Interviewer: The target is a bacterial VOC family protein: MQVSKDSIDLGIIVTDEKAAVGFYRDTLGLEWEGELALPGGRMYRLKCGTTVIKLVKLERTPTAKPEPGGPMRGLGYRYFTISVPDIRGLVAQLEAKGVRPTVPVTEFRPGVTIAMVTDPEGNTIEFLQNT

The starting design is an 86-residue minibinder: MRPKSEFREELIQLLFQLYFYLDSNPDADEQDREEAEMLIPQAEEALRRLSNDDNEDEEVDESDYRLFRRMIRFLRRNGYEDVVEQ

Where do they meet?

Designer: Mainly along the binder's first helix, which lies against the target's T106–R109 strand, nearby I114 and M116, and loops at P68–R73 and T102–P104. All structures and outcomes here are computed predictions, and real binding may differ. Each trial mutates the incumbent, the best binder so far.

Interviewer: If Y19M were made, would predicted binding suffer?

Designer: Yes, severely. Y19, in the first helix, rests on target V103 and P104. With methionine, no reliable pose emerges, suggesting that a flexible chain cannot replace the flat ring.

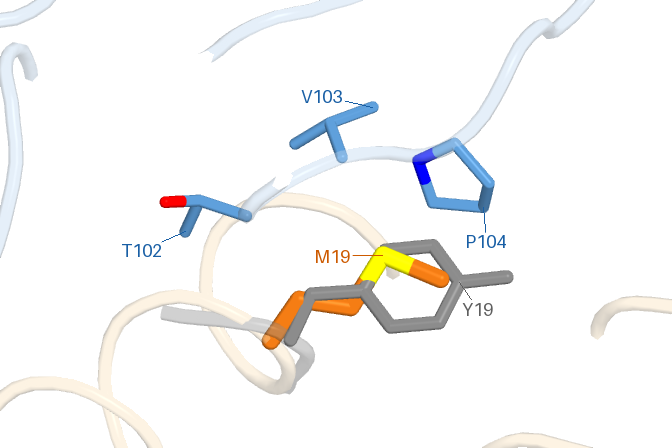
Y19M near target T102, V103 and P104, with the old side chain gray, the new one orange and target residues blue. Each close-up shows one of several predicted models, with close polar atoms joined by dashes; the text counts only contacts that most of the models share.

Interviewer: Is the Y19R and Y80F variant predicted to bind worse than the incumbent?

Designer: Yes, far worse, with no trustworthy placement. Arginine brings charge to a nonpolar contact. Binder loop residue Y80 touches target G69 and R73 and hydrogen-bonds to G69's backbone, probably through the hydroxyl that phenylalanine lacks. Either mutation could be responsible.

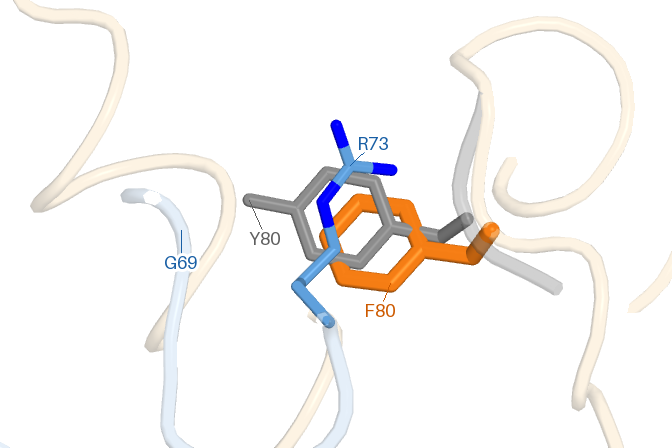
Y80F, overlaid on the earlier pose, near target G69 and R73.

Interviewer: If you tried R8Q, what would you anticipate?

Designer: A predicted decline. R8, in the first helix, hydrogen-bonds to the backbone of target E107 and F108. Glutamine is shorter and neutral, so it may not sustain those bonds, and the pose becomes uncertain.

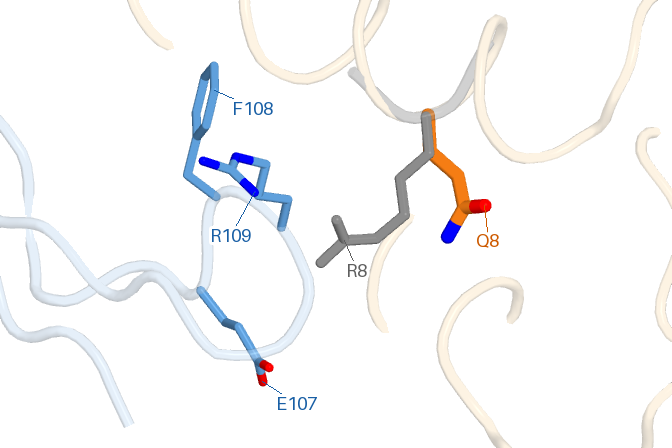
R8Q near target E107, F108 and R109.

Interviewer: Is F16K with Y80N expected to bind the target worse?

Designer: Yes, much worse. Binder F16 sits against target V103, T106, F108 and I114, a largely nonpolar patch ill suited to lysine's charge, while asparagine removes Y80's ring. No dependable pose remains to separate their effects.

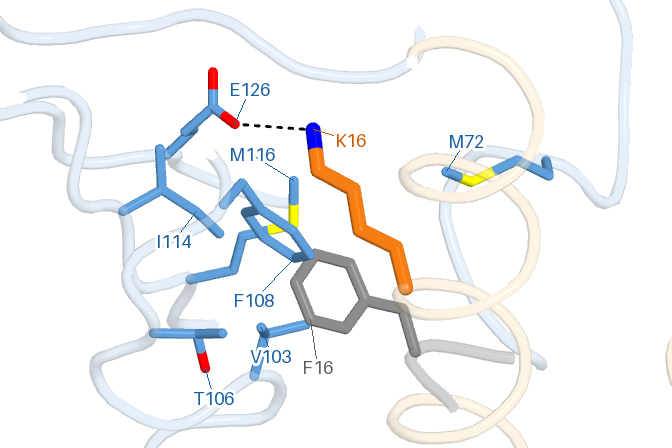
F16K amid target residues including V103, T106, F108 and I114.

Interviewer: Would F16V hurt modelled binding?

Designer: No, it would improve it, and this variant becomes the incumbent. Valine keeps only the contact with target V103, while binder E9 gains one with target F108. A smaller nonpolar side chain may let the helix settle better.

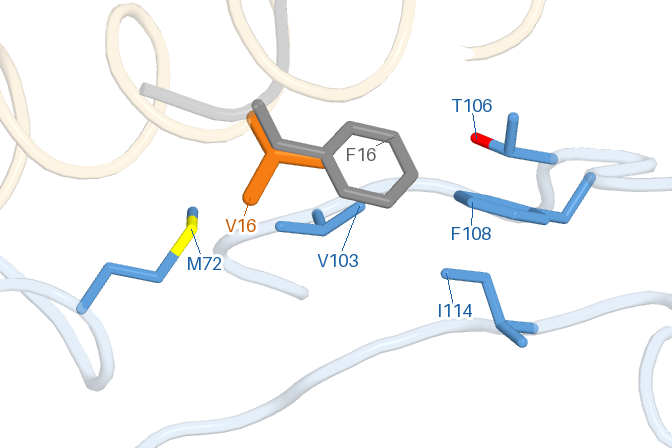
F16V near target M72, V103, T106, F108 and I114.

Interviewer: Is E9D worse than that incumbent?

Designer: Yes, it is predicted to be worse. Aspartate keeps this first-helix position's salt bridge to target R109 but, being shorter, stops packing against F108 and R109. Binder I12 also loses target T106.

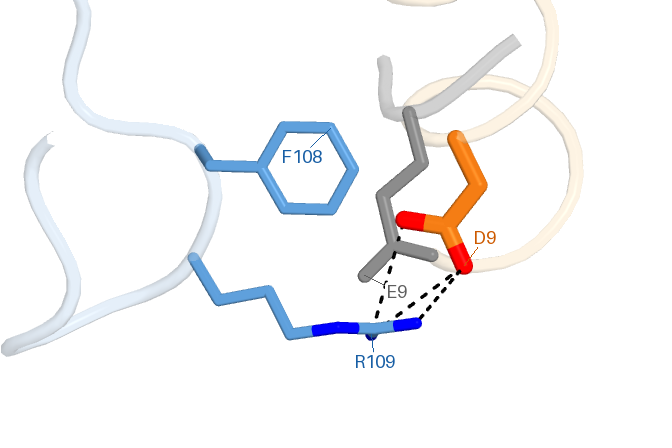
E9D beside target F108 and R109.

Interviewer: What would you expect from R2M with E44R?

Designer: Essentially no predicted change, so neither is kept. Loop position 2 makes no lasting contact either way. In the second helix, R44 gains hydrogen bonds to target T106 and the V105 backbone, and binder V16 and N52 add contacts. Why these bring no benefit is unclear.

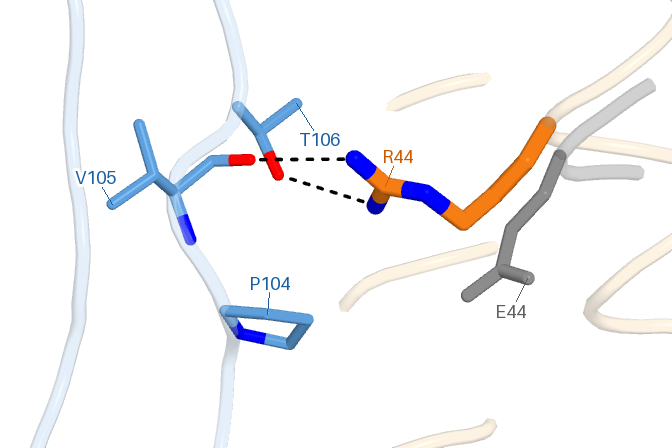
E44R near target P104, V105 and T106.

Interviewer: Does I12M with G79Y bind the target worse in the prediction?

Designer: Yes, far worse. M12 retains target T106 and F108. Y79 keeps the binder loop's backbone bond to target R73, adding packing there and contacts with G69. But binder S24 loses its bond to G69, and E9 its packing. Bulk replacing glycine may displace the binder, though methionine could contribute.

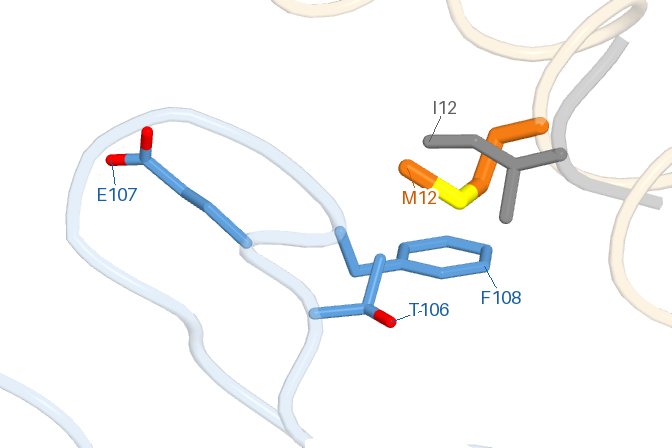
I12M near target T106, E107 and F108.

Interviewer: If V16S and Y80F were made, would binding suffer?

Designer: Yes, the predicted loss is large, and the pose unreliable. Serine puts a polar group where valine meets target V103, and Y80 again loses its hydroxyl. Either could matter.

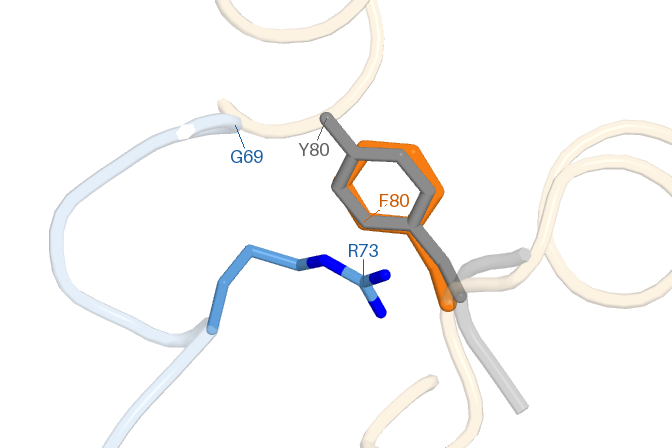
Y80F, overlaid on the earlier pose, beside target G69 and R73.

Interviewer: Is R66E worse than the incumbent?

Designer: No, they are predicted to be comparable, and the incumbent stays. This third-helix position has no steady target contact with either charge.

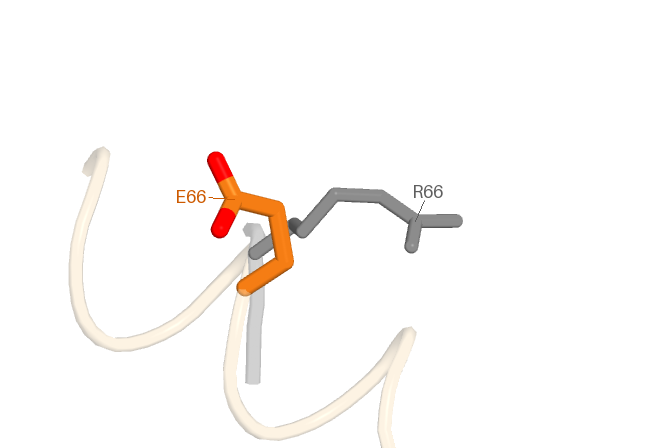
R66E, with no target residue close enough to draw.

Interviewer: What would you anticipate from M38E?

Designer: Essentially unchanged predicted binding, and it is not kept. Neither side chain engages the target from this second-helix position.

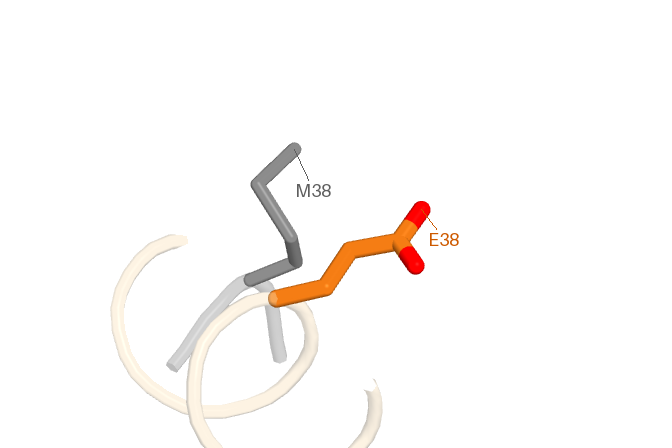
M38E, with no target residue near enough to show.

Interviewer: Is E9D with Y21W expected to bind worse?

Designer: Yes, worse. D9 again keeps the salt bridge but loses the packing, while position 21 makes no lasting contact. Binder R8 loses its bond to target E107 and nears the like-charged R109. Binder I12 and S24 also lose interactions, though D82 gains a salt bridge to target R73. E9D alone already caused a decline, so tryptophan's role is uncertain.

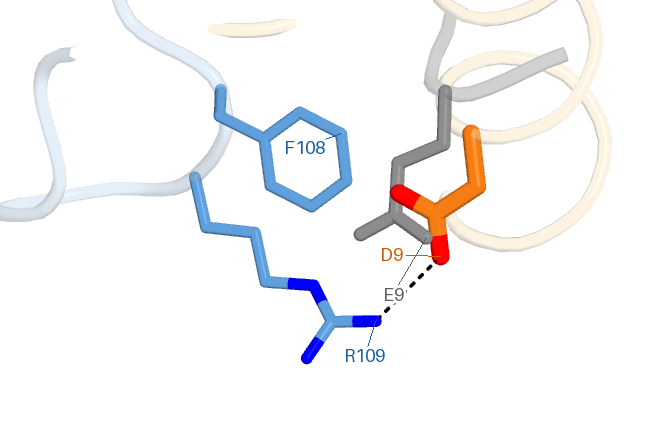
E9D near target F108 and R109.

Interviewer: Would I12F with S51V harm predicted binding?

Designer: No, it would improve, making this the incumbent. F12 keeps target T106 and F108 and also reaches I114. In the second helix, V51 meets target E107, F108 and P110, where serine had no steady contact. Binder L47 now touches target F108, V16 reaches M72, and R8 loses its E107 bond but meets P110. E9 no longer packs against R109. Enclosing F108 in nonpolar side chains plausibly helps, but the credit cannot be divided.

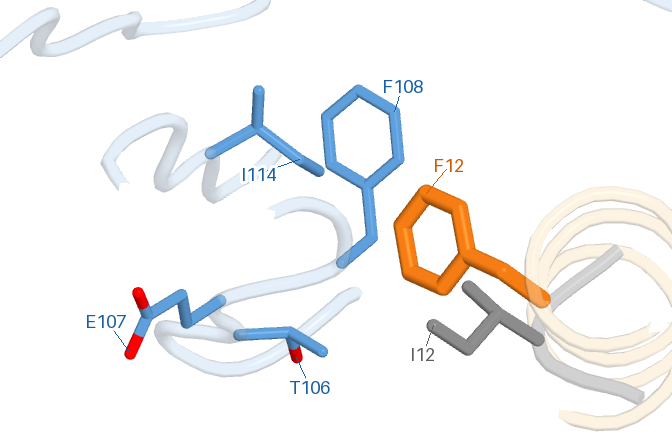
I12F against target T106, E107, F108 and I114.

Interviewer: Is F20M with L47F worse than the new incumbent?

Designer: Yes, far worse in the prediction. Binder F20 spans target G69–P71, T102, V103 and M116, and methionine loses V103 and M116. F47 adds target T106, but V51 loses E107 and F108. Thinner packing at 20 or crowding at 47 could explain it.

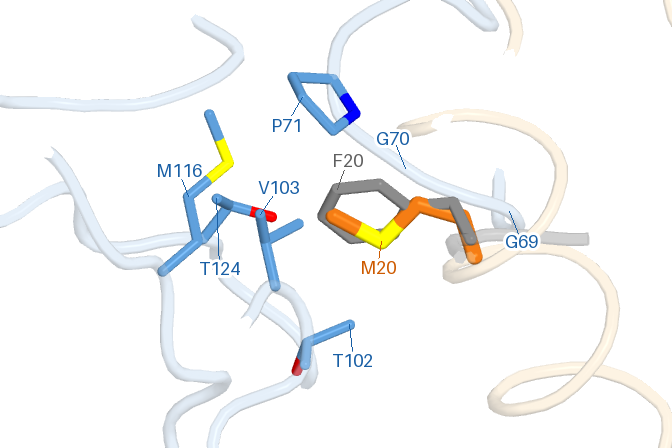
F20M amid target residues including G69–P71, T102, V103 and M116.

Interviewer: What would you expect from L47E?

Designer: A decline in modelled binding. Leucine lies against target F108, whereas glutamate only grazes T106–F108, and binder V51 loses F108 too. A negative charge probably suits neither that ring nor the acidic E107.

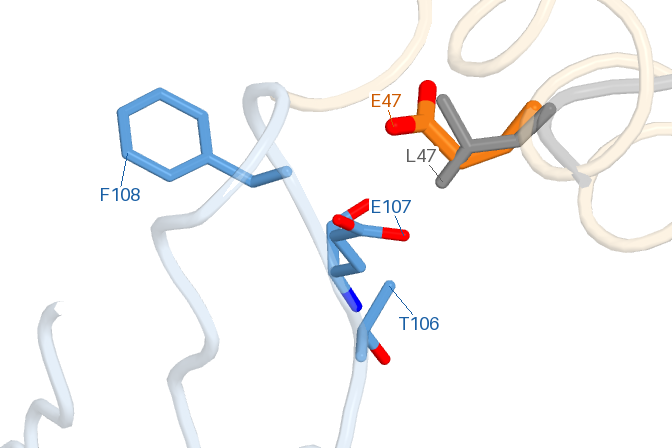
L47E near target T106, E107 and F108.

Interviewer: Is E9D predicted to bind worse than this incumbent?

Designer: No, it is equivalent, and is not adopted. E9 now supplies only the salt bridge to target R109, which aspartate preserves. The earlier penalty therefore probably came from lost packing.

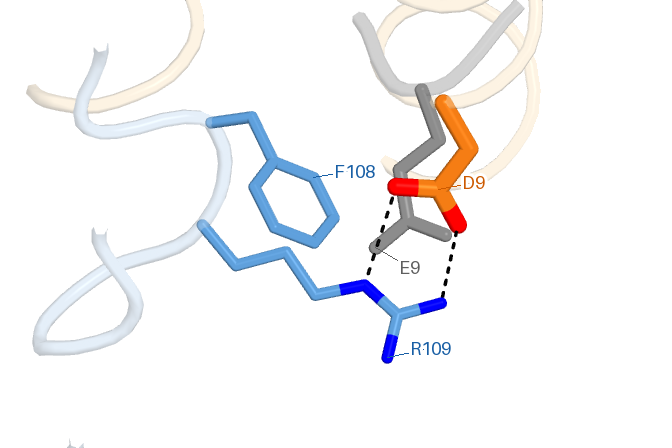
E9D next to target F108 and R109.

Interviewer: If Q13M and N25F were made, would binding suffer?

Designer: No, it is predicted to improve, and both are carried forward. In the first helix, Q13 only brushes target M72, while methionine packs against it. In the following loop, F25 covers target P68 and G69, where asparagine had no stable contact. Both add nonpolar contact, though neither is tested alone.

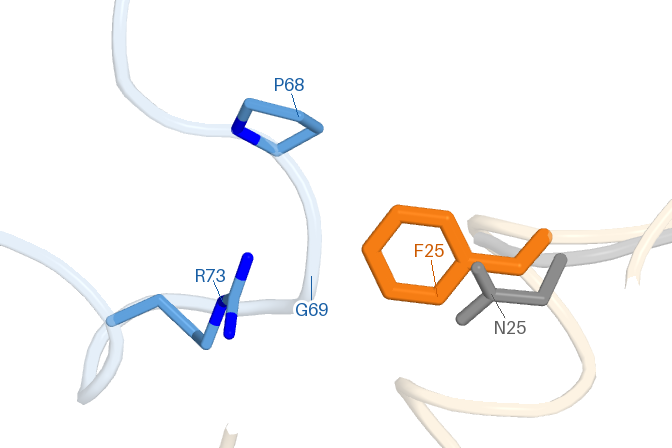
N25F near target P68, G69 and R73.

Interviewer: Is E9D worse on that background?

Designer: No, predicted binding is comparable, so E9 stays. The salt bridge to target R109 persists. Binder R8 leaves target P110, bonds to F108's backbone and lies against the like-charged R109, with no evident net effect.

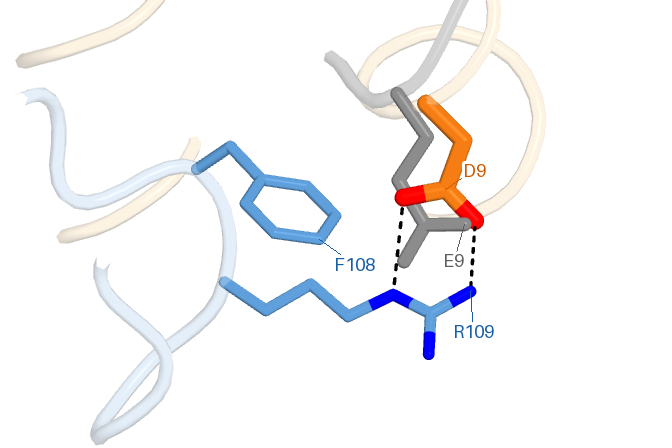
E9D alongside target F108 and R109.

Interviewer: Which design is best overall?

Designer: The one carrying I12F, Q13M, F16V, N25F and S51V. It has a confidently modelled interface and is predicted to bind far better than the start: MRPKSEFREELFMLLVQLYFYLDSFPDADEQDREEAEMLIPQAEEALRRLVNDDNEDEEVDESDYRLFRRMIRFLRRNGYEDVVEQ

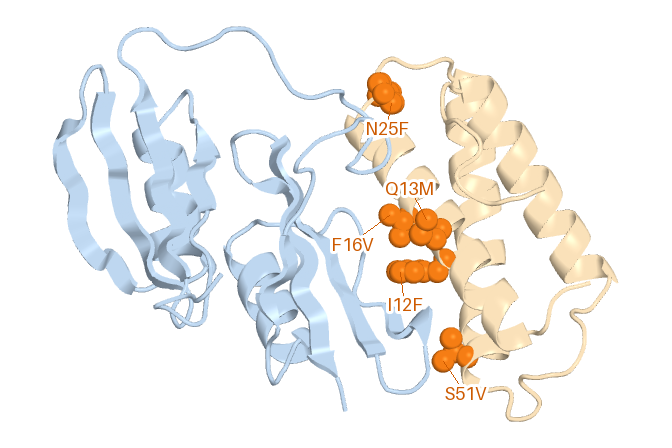
The final complex, with the target pale blue, the binder pale orange and side chains that differ from the start as orange spheres.

Interviewer: What does this target want from a binder?

Designer: The predictions favor broad nonpolar coverage. Binder F12, L47 and V51 surround target F108, while M13 and the compact V16 meet target M72. Aromatic side chains suit the target's loops: Y19 on V103 and P104, F20 between G69–P71 and V103, and F25 on P68 and G69.

Polar contacts complete the interface. Keep arginine at binder position 8 and an acid at 9 facing target R109, with glutamate the safer choice. Preserve the hydrogen bonds from binder S24 and Y80 to target G69, and from G79's backbone to R73.

Avoid methionine at 19 and glutamate at 47. On the weaker evidence of paired mutations, be wary of polar or charged residues at 16, bulk at 79, and replacing F20 or Y80. Charge changes away from the interface, as at 38 and 66, make little predicted difference.